The target is the bacterial thiamine biosynthesis protein ThiS.

Target sequence: MDLFVNGVKETAEPCTIDQLVARKGLAPGALVVELNQQIIKQEQWSITPLKDGDRLELLSFVGGG

Starting antibody Fv, numbered sequentially along each chain: VH: QVQLVQSGAEVKKPGSSVKVSCKASGGSSKYYTISWVRQAPGQGLEWMGWIITQVGRTNYAQKFQGRVIITADESSNTAYMELNSLKSEDTAVYYCAKEDLFRGTDNNIKLSRDSLIWGQGTMVTVSS VL: DIVLTQTPLSLPVSLGDQASISCRSSQSLLYSDGDNYLHWYLQKPGQSPKLLIYKASERISGVPDRFSGSGSGTDFTLKISRVEAEDLGVYFCSQEAKDGGQTFGAGTKLELK

Structure prediction before any mutation:
Amino acid sequence: MDLFVNGVKETAEPCTIDQLVARKGLAPGALVVELNQQIIKQEQWSITPLKDGDRLELLSFVGGG
Amino acid sequence: QVQLVQSGAEVKKPGSSVKVSCKASGGSSKYYTISWVRQAPGQGLEWMGWIITQVGRTNYAQKFQGRVIITADESSNTAYMELNSLKSEDTAVYYCAKEDLFRGTDNNIKLSRDSLIWGQGTMVTVSS
Amino acid sequence: DIVLTQTPLSLPVSLGDQASISCRSSQSLLYSDGDNYLHWYLQKPGQSPKLLIYKASERISGVPDRFSGSGSGTDFTLKISRVEAEDLGVYFCSQEAKDGGQTFGAGTKLELK
Repeated sequence: MDLFVNGVKETAEPCTIDQLVARKGLAPGALVVELNQQIIKQEQWSITPLKDGDRLELLSFVGGG
Repeated sequence: QVQLVQSGAEVKKPGSSVKVSCKASGGSSKYYTISWVRQAPGQGLEWMGWIITQVGRTNYAQKFQGRVIITADESSNTAYMELNSLKSEDTAVYYCAKEDLFRGTDNNIKLSRDSLIWGQGTMVTVSS
Repeated sequence: DIVLTQTPLSLPVSLGDQASISCRSSQSLLYSDGDNYLHWYLQKPGQSPKLLIYKASERISGVPDRFSGSGSGTDFTLKISRVEAEDLGVYFCSQEAKDGGQTFGAGTKLELK
């Protein structure tokens, strides 16, 4: 399936949000996920499947350095 | 124009709790933080913690860990700070402050320096 | 925890004077992105704090150019080239940690002689 992650198209196997985050090696606690302009809270990532054409913003909060 | 309006002054007894509200009005932002900072009379500023609204993630200063609970109600654009087990040393003006977040070119969420606004402050007096 | 030490704690001035306020950090605030996460605030009597300088040297929109911030790592300075009556109050430096936590210096009171 094709996804748009942070505005960049990528091909991925079918997965949930938590699986995509894990594949990218991202720390879940620092991460904000927006799927198709809607924030998906961390407790819902494992039950949220991604589909072809989905747009994700995977954003880390960085206060200081 | 965006404003933060805090709940009114409170007088509390030692051992009780206080919950101060902070309502954002006059605008909307997709991502923002609400920070809580207090100032004892004649003293400096002391950061207590923050919440990223919409996400619900909090961070508390070590001094207040276990006594402070920061929450937000996105539907009413209101954040709350609850401080438990009050002592006379907790007498202070409690401020909320709002900063919008933006997506940087490195795909990190960062604070918008031009968006910082403060509430008017809430005086909490703890006396026997 | 990062400690910020401000000097002086009180700075008496005449209007038109140059003023200089120091902030020293117990740890470097120069982070891997090349920015120094030290900020300057002014709190006027009876008011909430107001951000003046972001990331050591970046003036917030609407802040007059007589305010300038400088320094890197552990030593930072706020200068006011010509003090005006509206500049009187307490100046705080603050630091922003990687996790978004903050600490403040004790403040410097800028007051008339």

Every structure and outcome here reflects a computed prediction of the interface, not a laboratory measurement.

## Variant 1: light K98->L

The starting design is the initial template. It has no reliable placement on the target, so light K98, in CDR-L3, has no assignable partner. Trading its charge for leucine is predicted to leave binding about the same. The placement stays uncertain, and the swap is dropped.

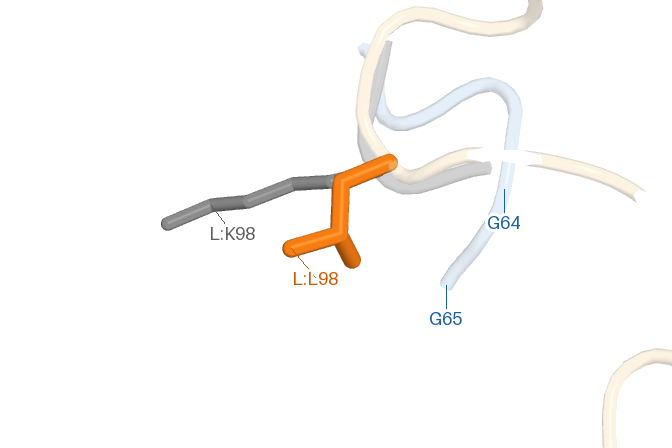
Light K98->L near target G64 and G65, with the old side chain gray, the new one orange and target residues blue. Here and below, any dashes link polar atoms that lie close in one sampled model; the description keeps to bonds found in a majority of the models.

## Variant 2: heavy Y31->I + heavy K110->L + light K98->Y

These swaps fall in CDR-H1, CDR-H3 and CDR-L3, at positions without known contacts. Together they are expected to hurt. No dependable binding mode emerges to explain why, and the template stands.

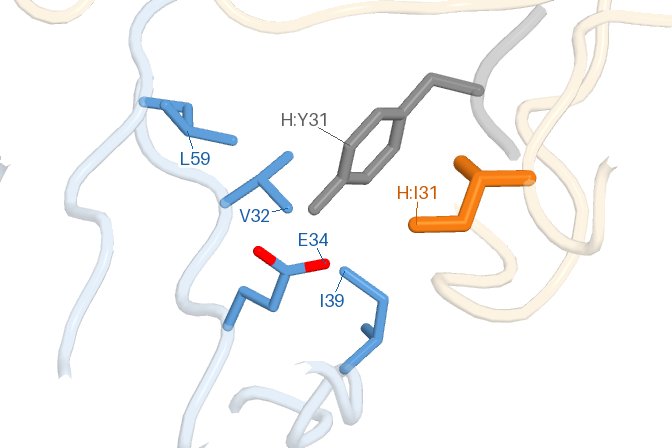
Heavy Y31->I with target V32, E34, I39 and L59.

## Variant 3: heavy F102->K

Lysine replaces an aromatic CDR-H3 residue whose partners are undefined. The swap is predicted to boost binding, and this variant becomes the template. The Fv now takes a defined position, although heavy K102 makes no consistent target contact. The benefit may be indirect, perhaps through the shape of the loop.

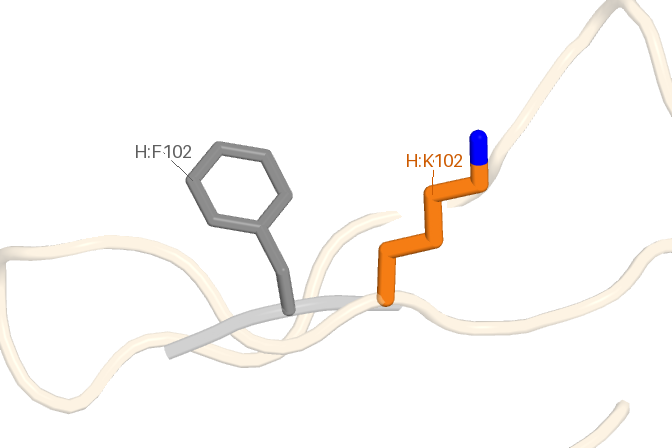
Heavy F102->K, with no target residue close enough to draw.

## Variant 4: heavy I52->V + heavy N108->S + heavy I109->P

Heavy I52, in CDR-H2, rests against target F61. In CDR-H3, N108 touches target V62, while I109 contacts target V32 and L59 and forms backbone hydrogen bonds with target S60 and V62. The combination is predicted to diminish binding and is set aside. The placement becomes uncertain again. Proline cannot donate a backbone hydrogen bond, and the other swaps shorten contacting side chains, so any of them could be responsible.

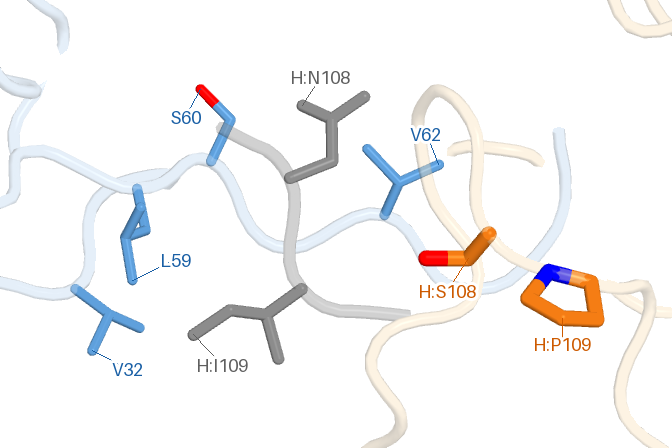
Heavy I109->P and N108->S, laid onto the earlier pose, with target V32, L59, S60 and V62.

## Variant 5: heavy K30->R + heavy K110->A + light A97->N

Heavy K30, in CDR-H1, forms a salt bridge with target E34 and a hydrogen bond to the target Q37 backbone. Heavy K110 grazes target V62, and light A97 pairs backbone to backbone with target G64. These swaps are expected to hurt, so the template is unchanged. The complex loses its defined arrangement, and the cause cannot be traced to one swap.

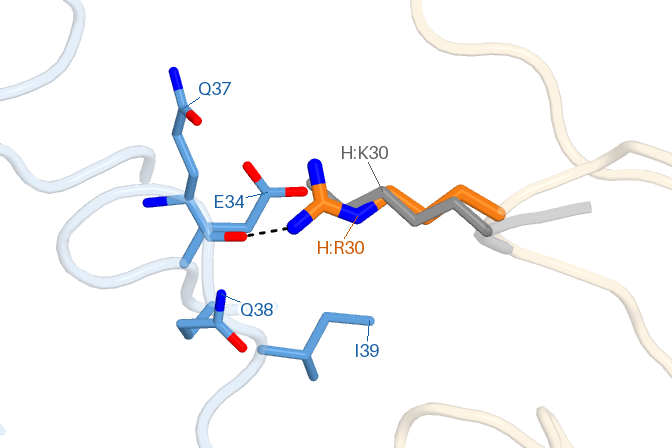
Heavy K30->R with target E34, Q37, Q38 and I39.

## Variant 6: heavy Q54->R + heavy L111->Y + light Y31->H

Heavy Q54 touches target I39, heavy L111 touches target F61, and light Y31, in CDR-L1, lies against the target's terminal G64 and G65. Little change in binding is predicted, and the swaps are not kept. The Fv shifts, leaving heavy R54 and light H31 without steady partners and heavy Y111 just brushing target V62. Heavy L101 and K102 take up contacts around target S60 as heavy I109 loses its own, so gains and losses may cancel.

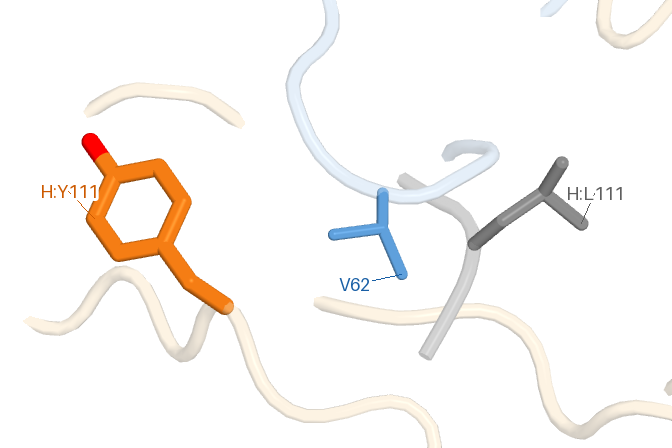
Heavy L111->Y beside target V62, with the old binder laid onto the new pose.

## Variant 7: light K98->E

Light K98 makes a backbone hydrogen bond with target G63. Reversing its charge is expected neither to help nor to hurt, and the template stays. Light E98 instead meets target A27, and the heavy N107 backbone gains a hydrogen bond to target N6. Neither residue at light 98 forms a salt bridge with the target, which may explain the indifference.

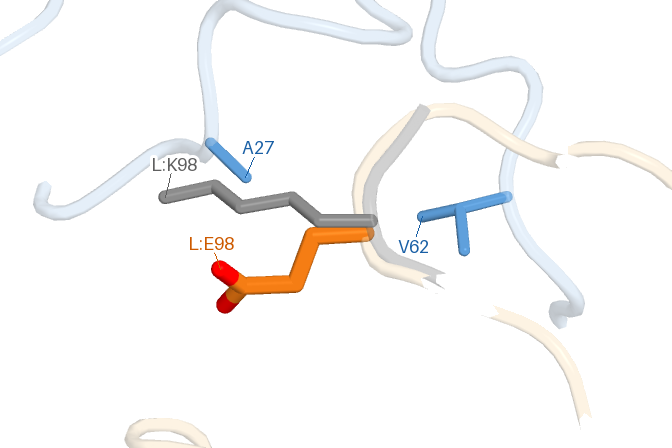
Light K98->E near target A27 and V62, with the old binder laid onto the new pose.

## Variant 8: light Y31->H + light K98->E

Light Y31 covers target G64 and G65, and light K98 bonds to the target G63 backbone. This pair is predicted to boost binding and enters the template. Light H31 only skims target V62, and light E98 touches target A27. Heavy N107 again bonds to target N6, while heavy R103 loses a salt bridge with target E57. Because K98->E alone is neutral, the histidine probably contributes, possibly only in combination. The contacts do not show how.

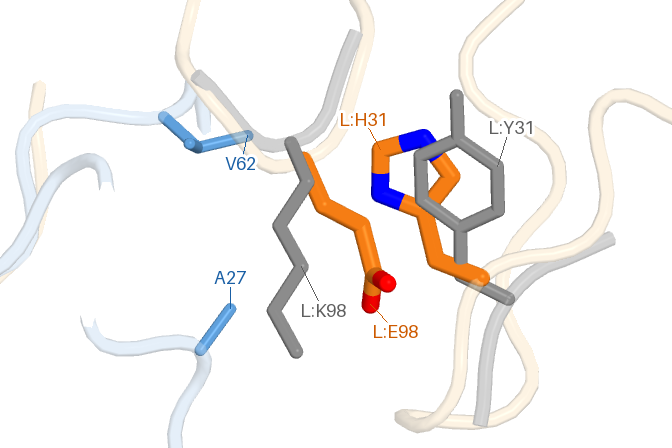
Light K98->E and Y31->H near target A27 and V62, with the old binder laid onto the new pose.

## Variant 9: heavy R113->Y

Heavy R113, in CDR-H3, makes marginal contact with target G63 and G64. Tyrosine here is expected to hurt and is discarded. It finds no stable partner, and the Fv shifts: CDR-H2 gains contacts, but heavy Y31 loses target L59 and F61, and heavy T33 also loses F61. The cost may come from pulling CDR-H1 off this hydrophobic patch.

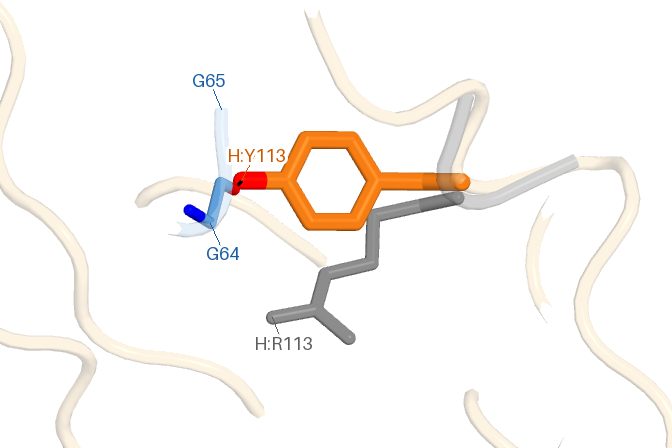
Heavy R113->Y near target G64 and G65, with the old binder laid onto the new pose.

## Variant 10: heavy L111->I + light S32->T + light Y54->L

Heavy L111 touches target F61 and makes backbone hydrogen bonds with target S60 and G64. Light S32 grazes target G25, and the framework residue light Y54 lies against target G64 and G65. Predicted binding diminishes, and the template is retained. In a shifted pose, heavy I111 keeps target F61 but bonds to G65 instead. Light T32 loses contact, and light L54 scarcely reaches the tail. Despite new contacts elsewhere, CDR-H1 again loses contacts with target L59 and F61, a possible cause.

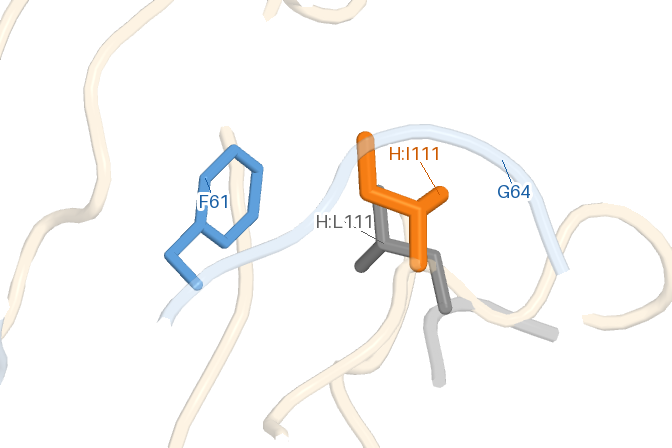
Heavy L111->I with target F61 and G64, with the old binder laid onto the new pose.

## Variant 11: light G100->L

Light G100, in CDR-L3, sits at the edge of contact with target A30, F61 and V62. Adding a leucine side chain is predicted to diminish binding, so glycine stays. The variant has no reliable placement, suggesting that the site lacks room or that the loop needs glycine's flexibility.

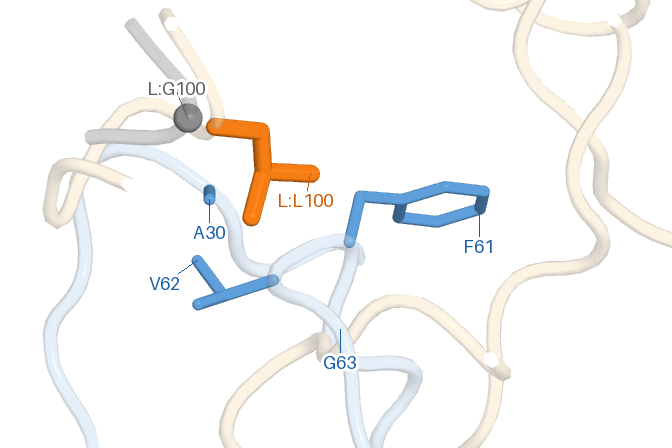
Light G100->L, laid onto the earlier pose, with target A30, F61, V62 and G63.

## Variant 12: heavy N107->T

Heavy N107, in CDR-H3, touches target V8 and hydrogen-bonds through its backbone to target N6. Threonine is expected to hurt severely and is rejected. No defined binding mode remains. Asparagine accepts turn conformations that β-branched threonine disfavors, so the swap may distort the loop.

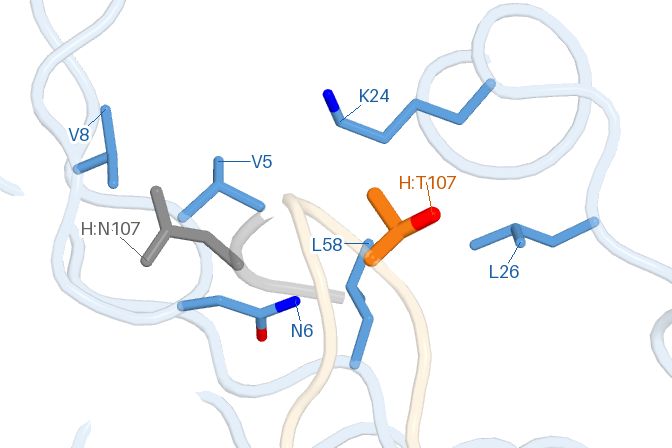
Heavy N107->T, laid onto the earlier pose, with target V5, N6, V8, K24, L26 and L58.

## Variant 13: heavy S112->R + light Y54->N + light E98->I

Heavy S112 brushes target G64, light Y54 covers target G64 and G65, and light E98 touches target A27. The set is predicted to diminish binding and is not adopted. The placement turns uncertain. As in variant 10, the light Y54 ring is removed, but neither variant isolates its role.

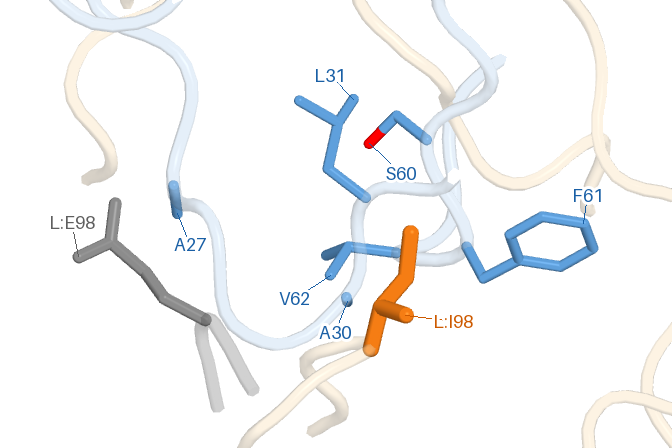
Light E98->I, laid onto the earlier pose, with target A27, A30, L31, S60, F61 and V62.

## Variant 14: heavy R103->H

Heavy R103, in CDR-H3, donates a hydrogen bond to the target N6 backbone. The swap is expected to hurt, and arginine remains. The Fv no longer settles in a clear position. Histidine is shorter and mostly uncharged, so it probably cannot match arginine's reach or its attraction to nearby target E57.

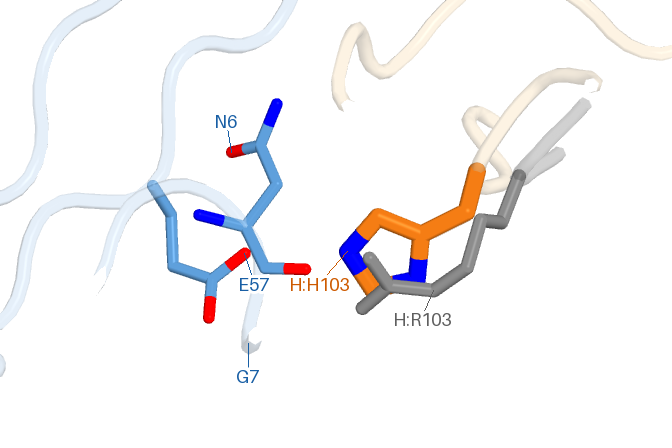
Heavy R103->H with target N6, G7 and E57.

## Variant 15: heavy G104->I

Heavy G104, in CDR-H3, has no consistent target contact. Isoleucine is predicted to boost binding, making this the new template. It nestles against target L26, L59, S60 and G64, and its backbone hydrogen-bonds to target N6 and the L58 backbone. The pose shifts, bringing heavy I52 and L101 onto target V32, while heavy N107 loses its contacts and heavy Y31 leaves target F61. The gain likely comes from burying a hydrophobic side chain while pairing with a target strand.

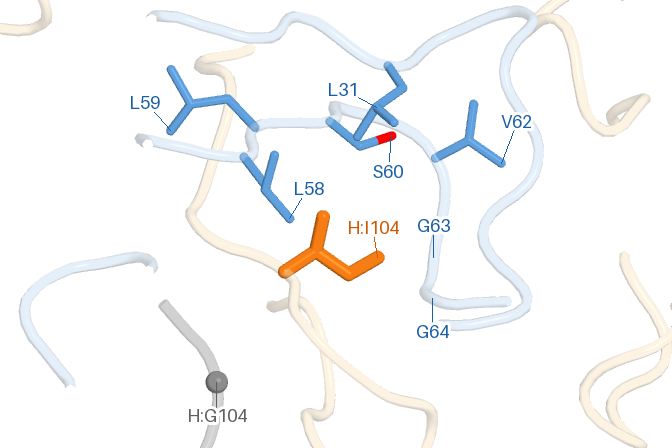
Heavy G104->I with target L31, L58 to S60 and V62 to G64, with the old binder laid onto the new pose.

## Variant 16: heavy K30->R

Heavy K30 forms a salt bridge with target E34. Although the charge is conserved, arginine is expected to hurt, and lysine is kept. The salt bridge survives, but heavy I104 loses contact with target L59. The larger charged group may nudge the interface, though the link is uncertain.

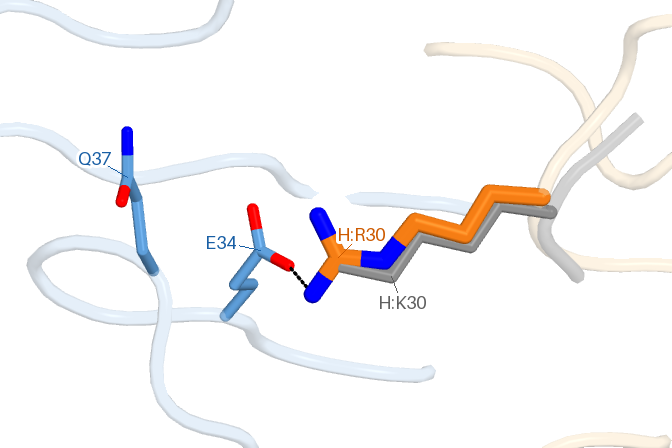
Heavy K30->R with target E34 and Q37.

## Variant 17: heavy T33->A + heavy T105->N + heavy S112->N

Heavy T33 touches target F61, heavy T105 touches target N6, and heavy S112 has no steady partner. Together the swaps are expected to help, and all join the template. Heavy A33 still meets target F61, N105 lightly touches target V5, N6, E10, K24 and L26, and N112 still lacks a partner. These modest changes do not explain the gain or single out a swap.

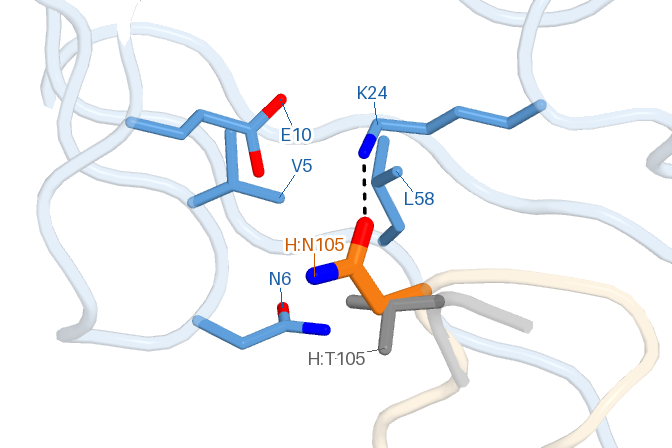
Heavy T105->N with target V5, N6, E10, K24 and L58.

## Variant 18: light E98->D

Light E98 rests against target A27. Shortening it leaves predicted binding essentially unchanged, and the template holds. Aspartate keeps the same contact, suggesting that the extra length matters little.

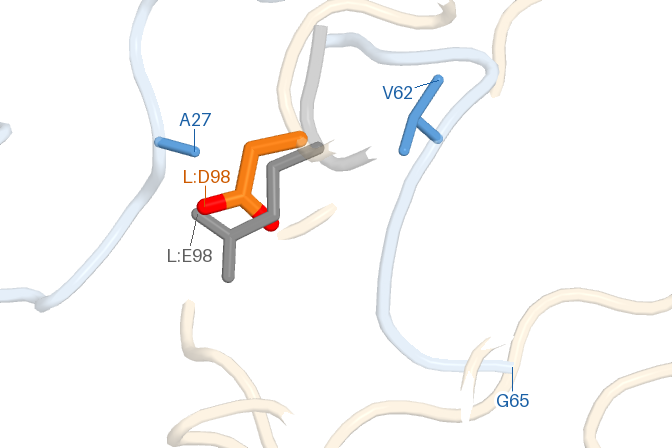
Light E98->D with target A27, V62 and G65.

## Resulting design and target preferences

Variant 17 is the best design. It carries heavy T33->A + F102->K + G104->I + T105->N + S112->N and light Y31->H + K98->E. Its predicted binding is far better than that of the starting design, although the modelled interface is only moderately certain.

Final sequence: VH: QVQLVQSGAEVKKPGSSVKVSCKASGGSSKYYAISWVRQAPGQGLEWMGWIITQVGRTNYAQKFQGRVIITADESSNTAYMELNSLKSEDTAVYYCAKEDLKRINDNNIKLNRDSLIWGQGTMVTVSS VL: DIVLTQTPLSLPVSLGDQASISCRSSQSLLHSDGDNYLHWYLQKPGQSPKLLIYKASERISGVPDRFSGSGSGTDFTLKISRVEAEDLGVYFCSQEAEDGGQTFGAGTKLELK

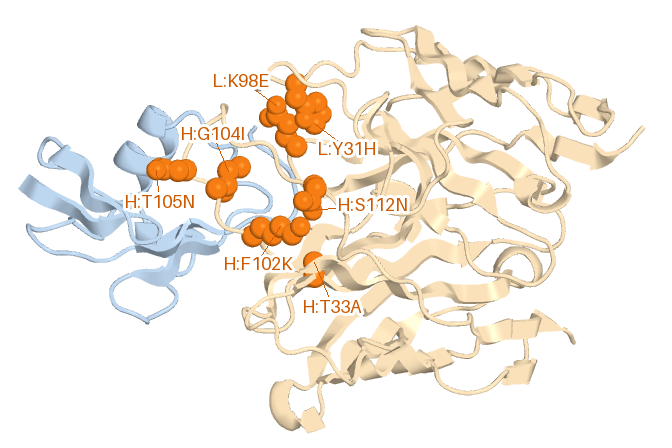
The final complex, with the target pale blue, the binder pale orange and side chains that differ from the start as orange spheres.

The predictions favor hydrophobic cover for target V32, I39, L59 and F61, supplied by heavy Y31, A33, W50, I52, V55 and L101. They also favor a CDR-H3 whose backbone pairs with target L58 and S60, through heavy I104 and K102, with the isoleucine side chain reaching target L26 and L59.

Around this core, positive side chains meet polar groups: heavy K30 pairs with target E34, heavy R103 with target E57 and the N6 backbone, and heavy R57 with target Q42 and the backbone of the P28 to L31 loop. Light Y37, E96 and D33 and heavy L111 hold the target's tail from V62 to G64. Light 98 accepts either acidic residue.

The predictions disfavor arginine at heavy 30, histidine at heavy 103, tyrosine at heavy 113, leucine at light 100 and especially threonine at heavy 107, each tested alone on the template of the time. Proline at heavy 109 and removal of the light Y54 ring also warrant caution, though that evidence comes only from combined swaps.